The binder covers a broad surface on a glycerophosphodiester phosphodiesterase from Streptomyces tendae, made up of strands, the flank of a helix and the loops between them.

Target sequence: FTWNELRQLDAGTWFHDDYAGEPIITLDDVIRRIQHTRTGLLAEISPCSQYGTTIATDLADSLRGKPRYVRTALARNQLAVQSFETDDARTFHTAQPDIPIGILDADRPTDTELTELSQWADQINPQHTVTDQTLVDRVHQLGMDINVWTVDEPGAIRTMAGLGVDGIITDYPQTLTQR

The binder is a 70-residue minibinder with this starting sequence: MSDEFQAWVRLDELGPGRVQLNDSFAIPRGSSRIWRPLPPVPFRSLSRAEQLRLLDEVVAEFERLLDEAR

The predicted pose of the binder on its target:
Amino acid sequence: FTWNELRQLDAGTWFHDDYAGEPIITLDDVIRRIQHTRTGLLAEISPCSQYGTTIATDLADSLRGKPRYVRTALARNQLAVQSFETDDARTFHTAQPDIPIGILDADRPTDTELTELSQWADQINPQHTVTDQTLVDRVHQLGMDINVWTVDEPGAIRTMAGLGVDGIITDYPQTLTQR
Amino acid sequence: MSDEFQAWVRLDELGPGRVQLNDSFAIPRGSSRIWRPLPPVPFRSLSRAEQLRLLDEVVAEFERLLDEAR
């Protein structure tokens, strides 16, 4: 199924315009607003598992259509893609090998998984609750970055920063805008 | 360790050329800047205009944080 076919399968409610007015911004909308700033893009391939591979190729094609943005963003370390589904991440990586690819994982990855992924993936992005110094050190030893999610409490943020994680994913954009 | 501060907007890809802002943002390592916890308001519950305005405000705040980290 394509993304449009998936929406149609969920469309028991679409006949009544129940999703009417739910705004869907476009990738172009976002890129226009960030491309001249120091803000990067971390795009996640949707975990709609039946269609994740198609979404991966669609994202790769969309980014291929913006070569100046991609070139600039890569030079500034302002573009990466991630997925929970290793097959979708691999599909994207094959289509766009120069764009950093991250593997999201709700569980602590085993050393076998880490060594396997380190041959092609650029990031390991586990839950913060399964992340300790041993994991951070091992990921770095294997030449990858580690970004942790979802870290919303100030104490947990300080703890993860103290472990030396490469990034922290958090829910508080409203905090940043409220001053 | 690098103390460079980088900021990221996180998206979910929904289909060809369509995305949804994730409820979360990625903030690079070395940041000890202010974390002000608030009750979450999911981006996807906002209108398109509100999402774009919030994106612009978040980007402006990241620019200020990056200037302050110098």

Its first strand pairs with the target backbone from Gly40 to Glu44, and its second runs past target Ile25. Its helix lies across target Asp29, Val30 and Arg33 and continues to Arg38 and Thr39. All structures and binding effects here are computed rather than measured, so they may be mistaken. Each mutant carries replacements in the binder and is compared with the parent sequence, the best design up to that point.

## Leu14Ala and Glu63Lys

Leu14, in the binder's first strand, only grazes target Ile24. Glu63, in the helix, packs against target Arg38 and forms hydrogen bonds and a salt bridge with it. With both replaced, predicted binding is weaker, and the parent sequence is kept.

The mutant cannot be placed reliably on the target, so its contacts are unknown. A lysine facing an arginine would turn attraction into repulsion, a plausible cause, although Leu14Ala may contribute.

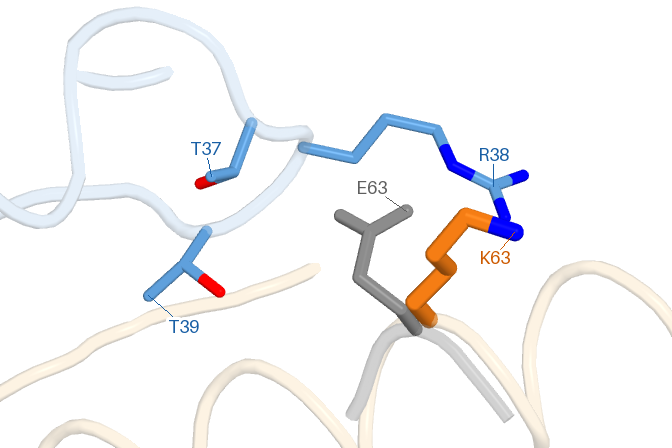
Glu63Lys beside target Thr37, Arg38 and Thr39, with the old side chain gray, the new one orange and the target's residues blue. These views use one predicted model apiece and draw its polar contacts as dashes; the description keeps to bonds found in a majority of the models.

## Pro28Leu and Leu55Arg

Pro28, in the binder's third strand, has no consistent contact with the target, while Leu55 in the helix rests on target Val30 and Arg33. The pair is predicted to weaken binding greatly and is discarded.

Again no dependable binding arrangement emerges. Arginine at position 55 would put a positive charge against a hydrophobic valine and another arginine. That is the likelier problem, but neither replacement is tested alone.

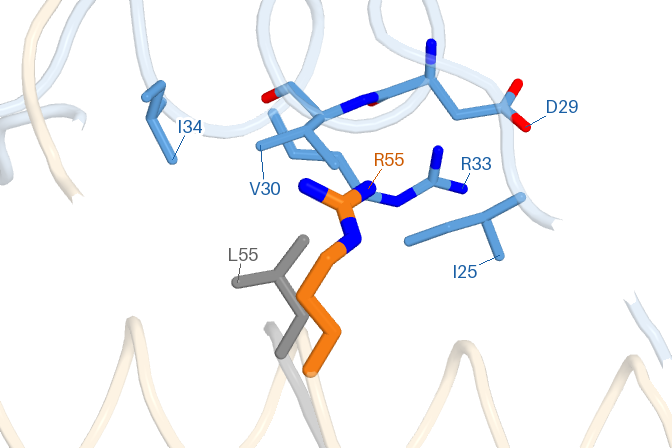
Leu55Arg, laid onto the earlier design's pose, with target Ile25, Asp29, Val30, Arg33 and Ile34.

## Leu38Glu

Leu38 lies in a binder loop and makes no lasting contact with the target. Predicted binding is essentially unchanged by glutamate, so the parent sequence stays.

The binder shifts on the target, but Glu38 finds no steady partner either. A side chain that is not engaged can apparently go from hydrophobic to charged at little cost.

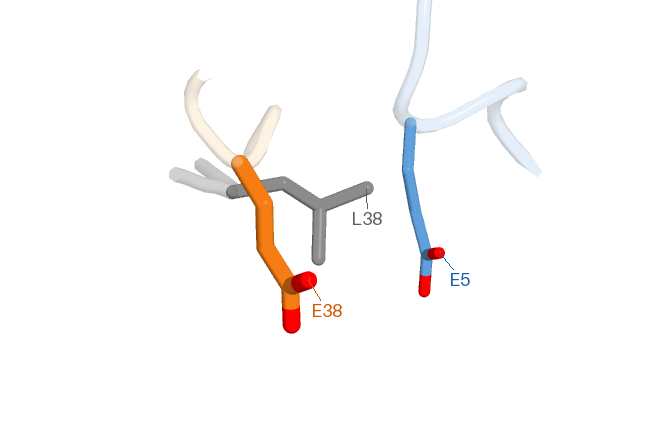
Leu38Glu and target Glu5, with the old binder laid onto the new pose.

## Ile27Val

Ile27, in the binder's third strand, has no regular partner on the target at this stage. Shortening it to valine leaves predicted binding about where it was, and the replacement is not adopted.

The pose moves, yet Val27 is no more engaged than isoleucine. Removing one carbon probably matters little when that carbon buries no target surface.

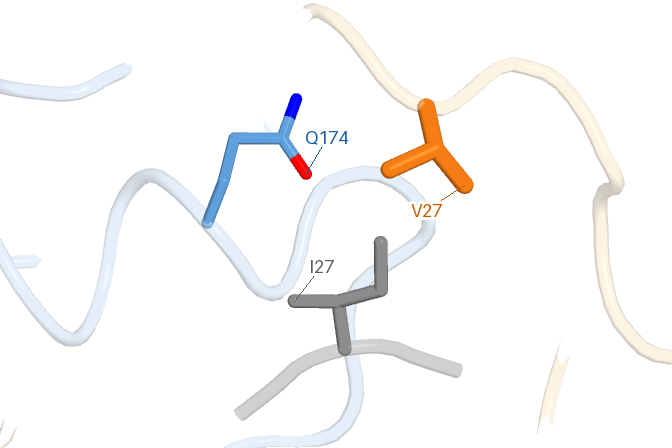
Ile27Val and target Gln174, with the old binder laid onto the new pose.

## Val41Gln and Phe62Ile

Val41 is a binder loop residue without steady target contacts, and Phe62 in the helix packs against target Thr39. This mutant shows no clear change in predicted binding and is set aside.

In a shifted pose, Gln41 remains unengaged, Ile62 still covers Thr39, and binder Glu63 gains packing on target Thr37. An aliphatic side chain thus seems able to stand in for the ring at position 62.

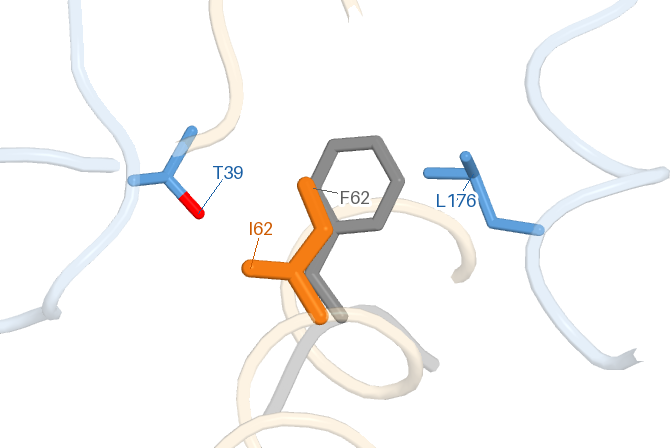
Phe62Ile with target Thr39 and Leu176.

## Arg10Ile and Glu13Val

Both positions belong to the binder's first strand. Arg10 packs on target Leu42 and forms a salt bridge with Glu44. Glu13 pairs through its backbone with target Glu44 and lies against Ile55. Predicted binding is much stronger, and this mutant becomes the parent sequence.

The binder settles into a new position, with Ile10 against target Leu42 and Ile169. Val13 packs on target Glu44, Ile55 and Leu59 and extends the backbone pairing to Ser46. Isoleucine and valine branch at the beta carbon, which favors strands, and both suit hydrophobic neighbors better than charged residues do. These advantages probably outweigh the lost salt bridge, though the credit cannot be divided between the replacements.

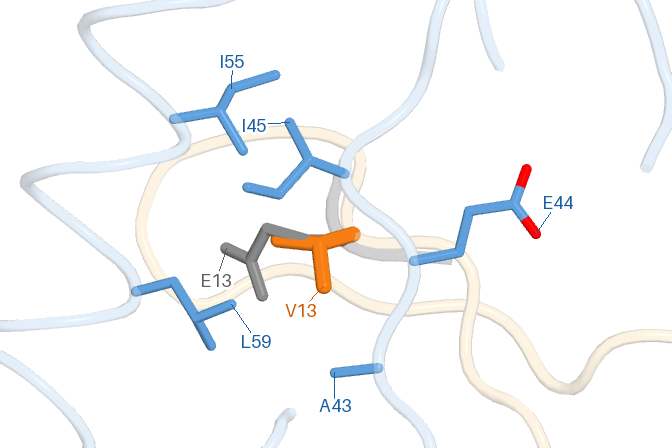
Glu13Val among target Ala43, Glu44, Ile45, Ile55 and Leu59.

## Arg36Leu and Leu52Ala

Arg36, in the binder's fourth strand, has no stable target contact. Leu52 in the helix packs on target Ile25, Asp29 and Arg33. Together the replacements make little difference to predicted binding, and neither is retained.

Leu36 just brushes target Pro173 and Gln174, while Ala52 hardly reaches Ile25 and Arg33. Binder Glu63 also loses some of its hold on target Arg38. The contacts alone would suggest a loss, so leucine at position 52 may be less important than it looks, or Leu36 may compensate.

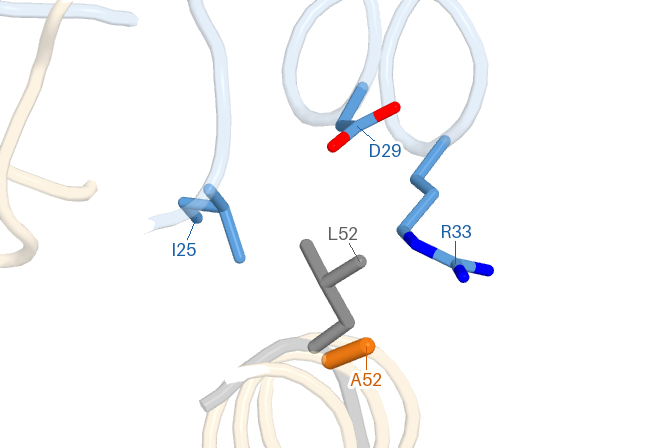
Leu52Ala with target Ile25, Asp29 and Arg33.

## Ile27Tyr and Pro28Gln

In the current parent sequence, binder Ile27 pairs through its backbone with target Ile168, and Pro28 lightly touches target Asp166 and Gly167. The double replacement is predicted to strengthen binding and is carried forward as the new parent sequence.

Tyr27 keeps the backbone pairing and adds packing on target Thr170 and Pro173, while Gln28 hydrogen-bonds to target Asn77. The ring plausibly reaches surface that isoleucine and valine cannot, and glutamine supplies a polar group that proline lacks. Either could account for the gain, which comes despite binder Leu11 losing contact with target Val30.

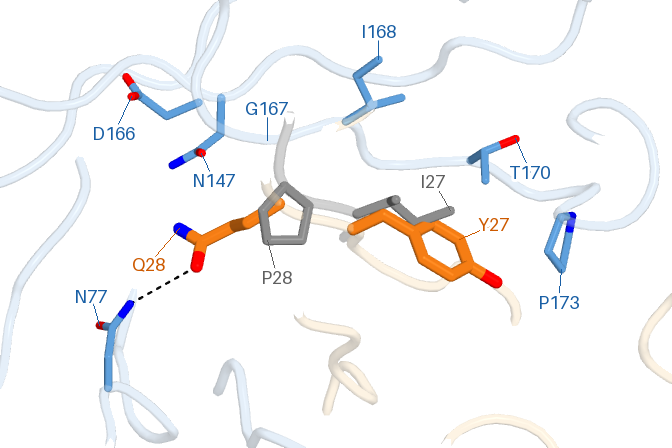
Ile27Tyr and Pro28Gln with target Asn77, Asn147, Asp166, Gly167, Ile168, Thr170 and Pro173.

## Gln51Arg and Phe62Asn

On the binder's helix, Gln51 packs against target Ile25 and Phe62 against target Thr39. Predicted binding falls to a much weaker level, so the parent sequence stands.

The pose shifts and Arg51 has no steady contact. Asn62 hydrogen-bonds to target Thr39 and the backbone of Arg38, but binder Val9 loses its packing on Thr39. Since isoleucine was tolerated at position 62, this site may need nonpolar cover more than hydrogen bonds, which must compete with water. Gln51Arg could equally be responsible.

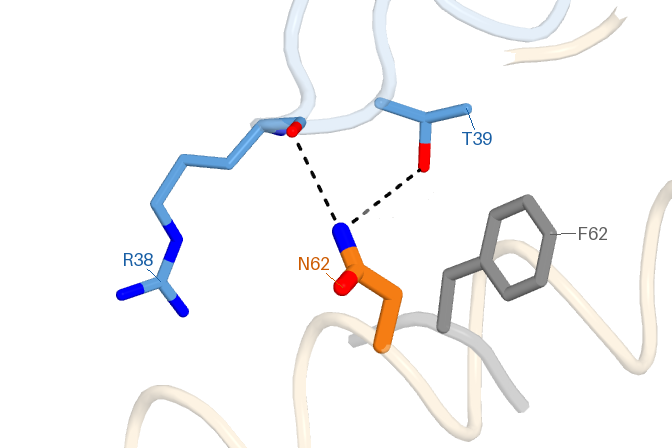
Phe62Asn with target Arg38 and Thr39.

## Asp12Lys

Asp12, in the binder's first strand, sits close to the like charge of target Glu44. Lysine here is predicted to weaken binding and is not kept.

Lys12 makes only glancing contact with Glu44 and forms no salt bridge. Elsewhere, binder Gly17 loses a hydrogen bond to target Asp58, while other backbone bonds appear. These mixed changes do not explain the result, but they show that reversing an awkward charge need not create a useful ion pair.

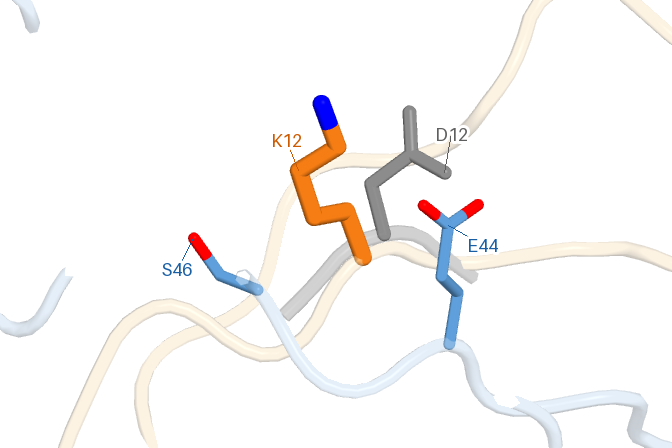
Asp12Lys with target Glu44 and Ser46.

## Arg18Glu and Tyr27Pro

Arg18, in the binder's second strand, skims target Ile24. Tyr27 pairs with the backbone of target Ile168 and packs on Thr170 and Pro173. For this mutant predicted binding is far weaker, and the parent sequence is unchanged.

In the altered pose Glu18 packs on Ile24, but Pro27 loses the tyrosine's contacts and scarcely meets target Gln174. Proline has no backbone amide hydrogen to donate and fits poorly in a paired strand. It is the more likely cause, although Arg18Glu is not separated from it.

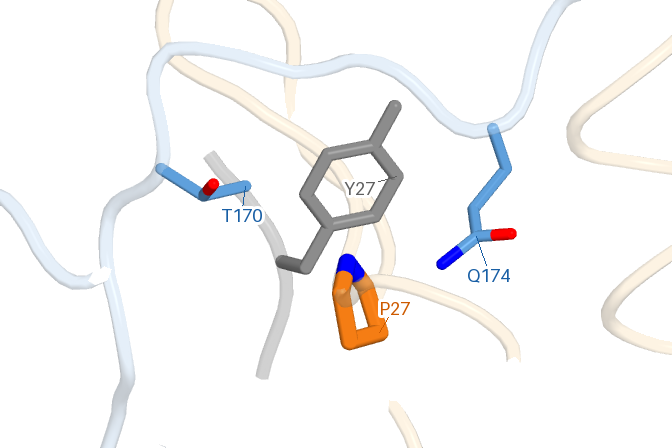
Tyr27Pro with target Thr170 and Gln174, the old binder laid onto the new pose.

## Pro39Ile

Pro39 occupies a binder loop and has no persistent target contact. Isoleucine gives weaker predicted binding and is dropped.

Ile39 gains no partner, and the gains and losses elsewhere offer no clear explanation. Proline restricts the backbone, so it may help shape this loop without touching the target.

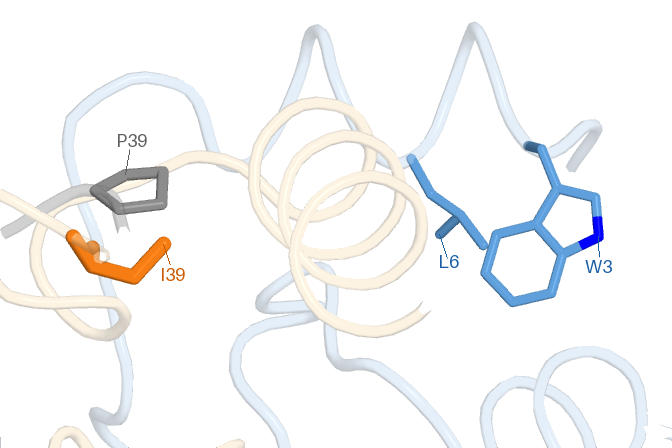
Pro39Ile with target Trp3 and Leu6.

## Leu11Ile

Leu11, in the binder's first strand, packs on target Leu41 and pairs with the backbone of Leu42 and Glu44. Predicted binding is stronger with isoleucine, and the mutant takes over as the parent sequence.

Ile11 preserves those contacts and adds packing on target Val30 and Ala43. Binder Gly17 and Val19 also gain backbone bonds to target Leu27 and Ile25, respectively, although a few other contacts are lost. Leucine and isoleucine are isomers, so the benefit of this single replacement probably comes from shape and from the preference of beta-branched residues for strands.

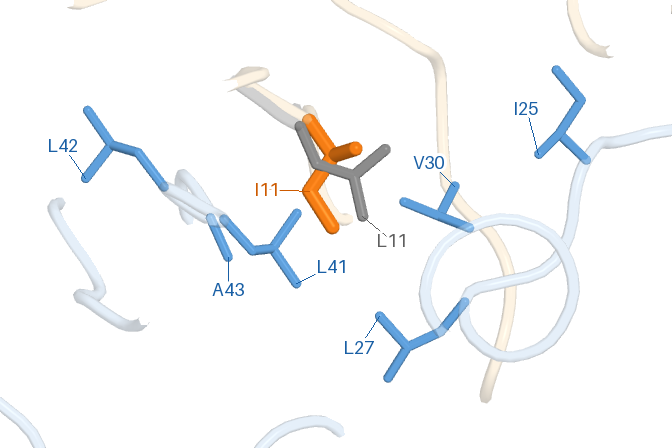
Leu11Ile among target Ile25, Leu27, Val30, Leu41, Leu42 and Ala43.

## Gly17Phe

Gly17, in the loop before the binder's second strand, forms a backbone hydrogen bond with target Leu27. Phenylalanine is predicted to weaken binding, so glycine stays.

Phe17 keeps that bond, but its ring adds no steady packing, and binder Gln28 and Arg29 lose contacts with target Asp166. Glycine can adopt backbone angles that other residues resist, and the loop may depend on that freedom.

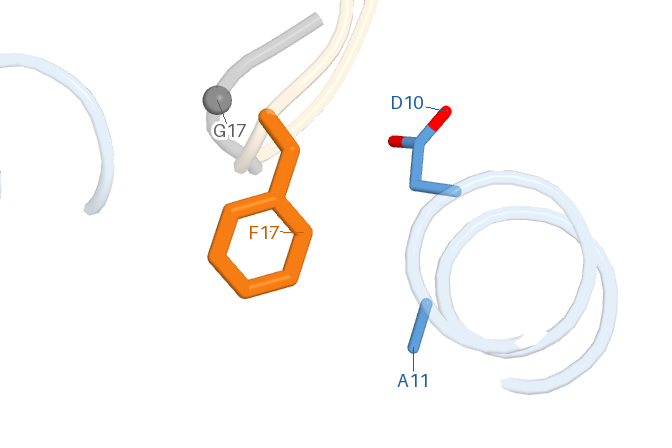
Gly17Phe with target Asp10 and Ala11.

## Val13Ile and Leu52Gly

Binder Val13 packs on target Glu44, Ile55 and Leu59 and pairs with the backbone of Glu44 and Ser46. Binder Leu52 covers target Ile25, Asp29 and Arg33. The combination is predicted to weaken binding sharply and is not carried forward.

Ile13 keeps the pairing and also reaches target Ala43 and Ile45, whereas Gly52 offers only a backbone hydrogen bond to Arg33. Alanine was tolerated at position 52, so lost packing alone is an unlikely explanation. Glycine may destabilize the helix, which alanine supports, or the larger Ile13 may crowd its site.

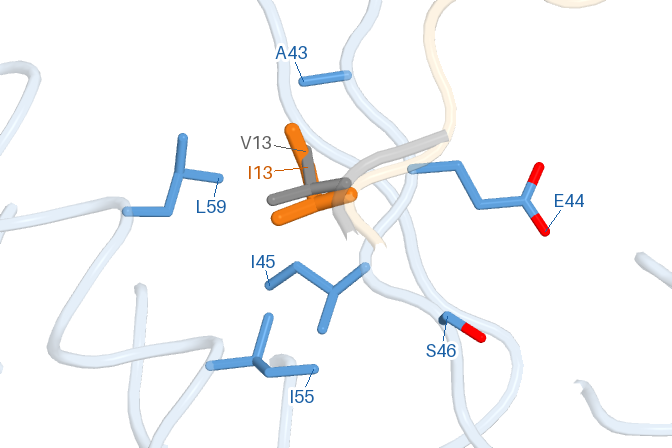
Val13Ile among target Ala43, Glu44, Ile45, Ser46, Ile55 and Leu59.

## The resulting design and its interface

The best design overall carries Arg10Ile, Leu11Ile, Glu13Val, Ile27Tyr and Pro28Gln. Its predicted binding is much stronger than that of the starting design, and its interface is modelled with confidence.

Final sequence: MSDEFQAWVIIDVLGPGRVQLNDSFAYQRGSSRIWRPLPPVPFRSLSRAEQLRLLDEVVAEFERLLDEAR

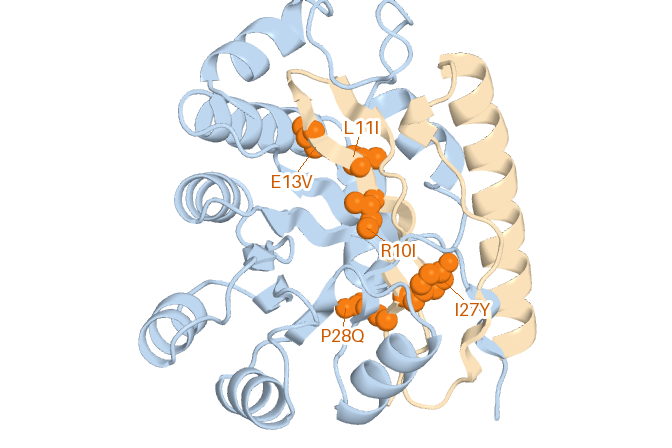
The whole final complex, with the target pale blue, the binder pale orange and the side chains that differ from the start shown as orange spheres.

The predictions favor a binder that pairs its backbone with target Gly40 to Ser46 and presents beta-branched hydrophobic side chains along that strand. Binder Ile10 meets target Leu42 and Ile169, Ile11 meets Val30, Leu41 and Ala43, and Val13 meets Ile55 and Leu59. Next to them, binder Trp8 covers target Gly40 to Leu42 and Asn77 to Leu79, though it is never varied. Along target Ile168, the favored combination is an aromatic residue at binder position 27, reaching target Thr170 and Pro173, and a polar one at 28, bonding to target Asn77 and Asn147.

On the binder's helix, the predictions favor nonpolar residues at 55 and 62, against target Val30 and Thr39, and an acidic residue at 63 facing target Arg38. These preferences rest on paired replacements and are less certain, as are the warnings against proline at 27 and glycine at 52. Single replacements argue against lysine at 12, a bulky ring in place of Gly17 and isoleucine in place of Pro39.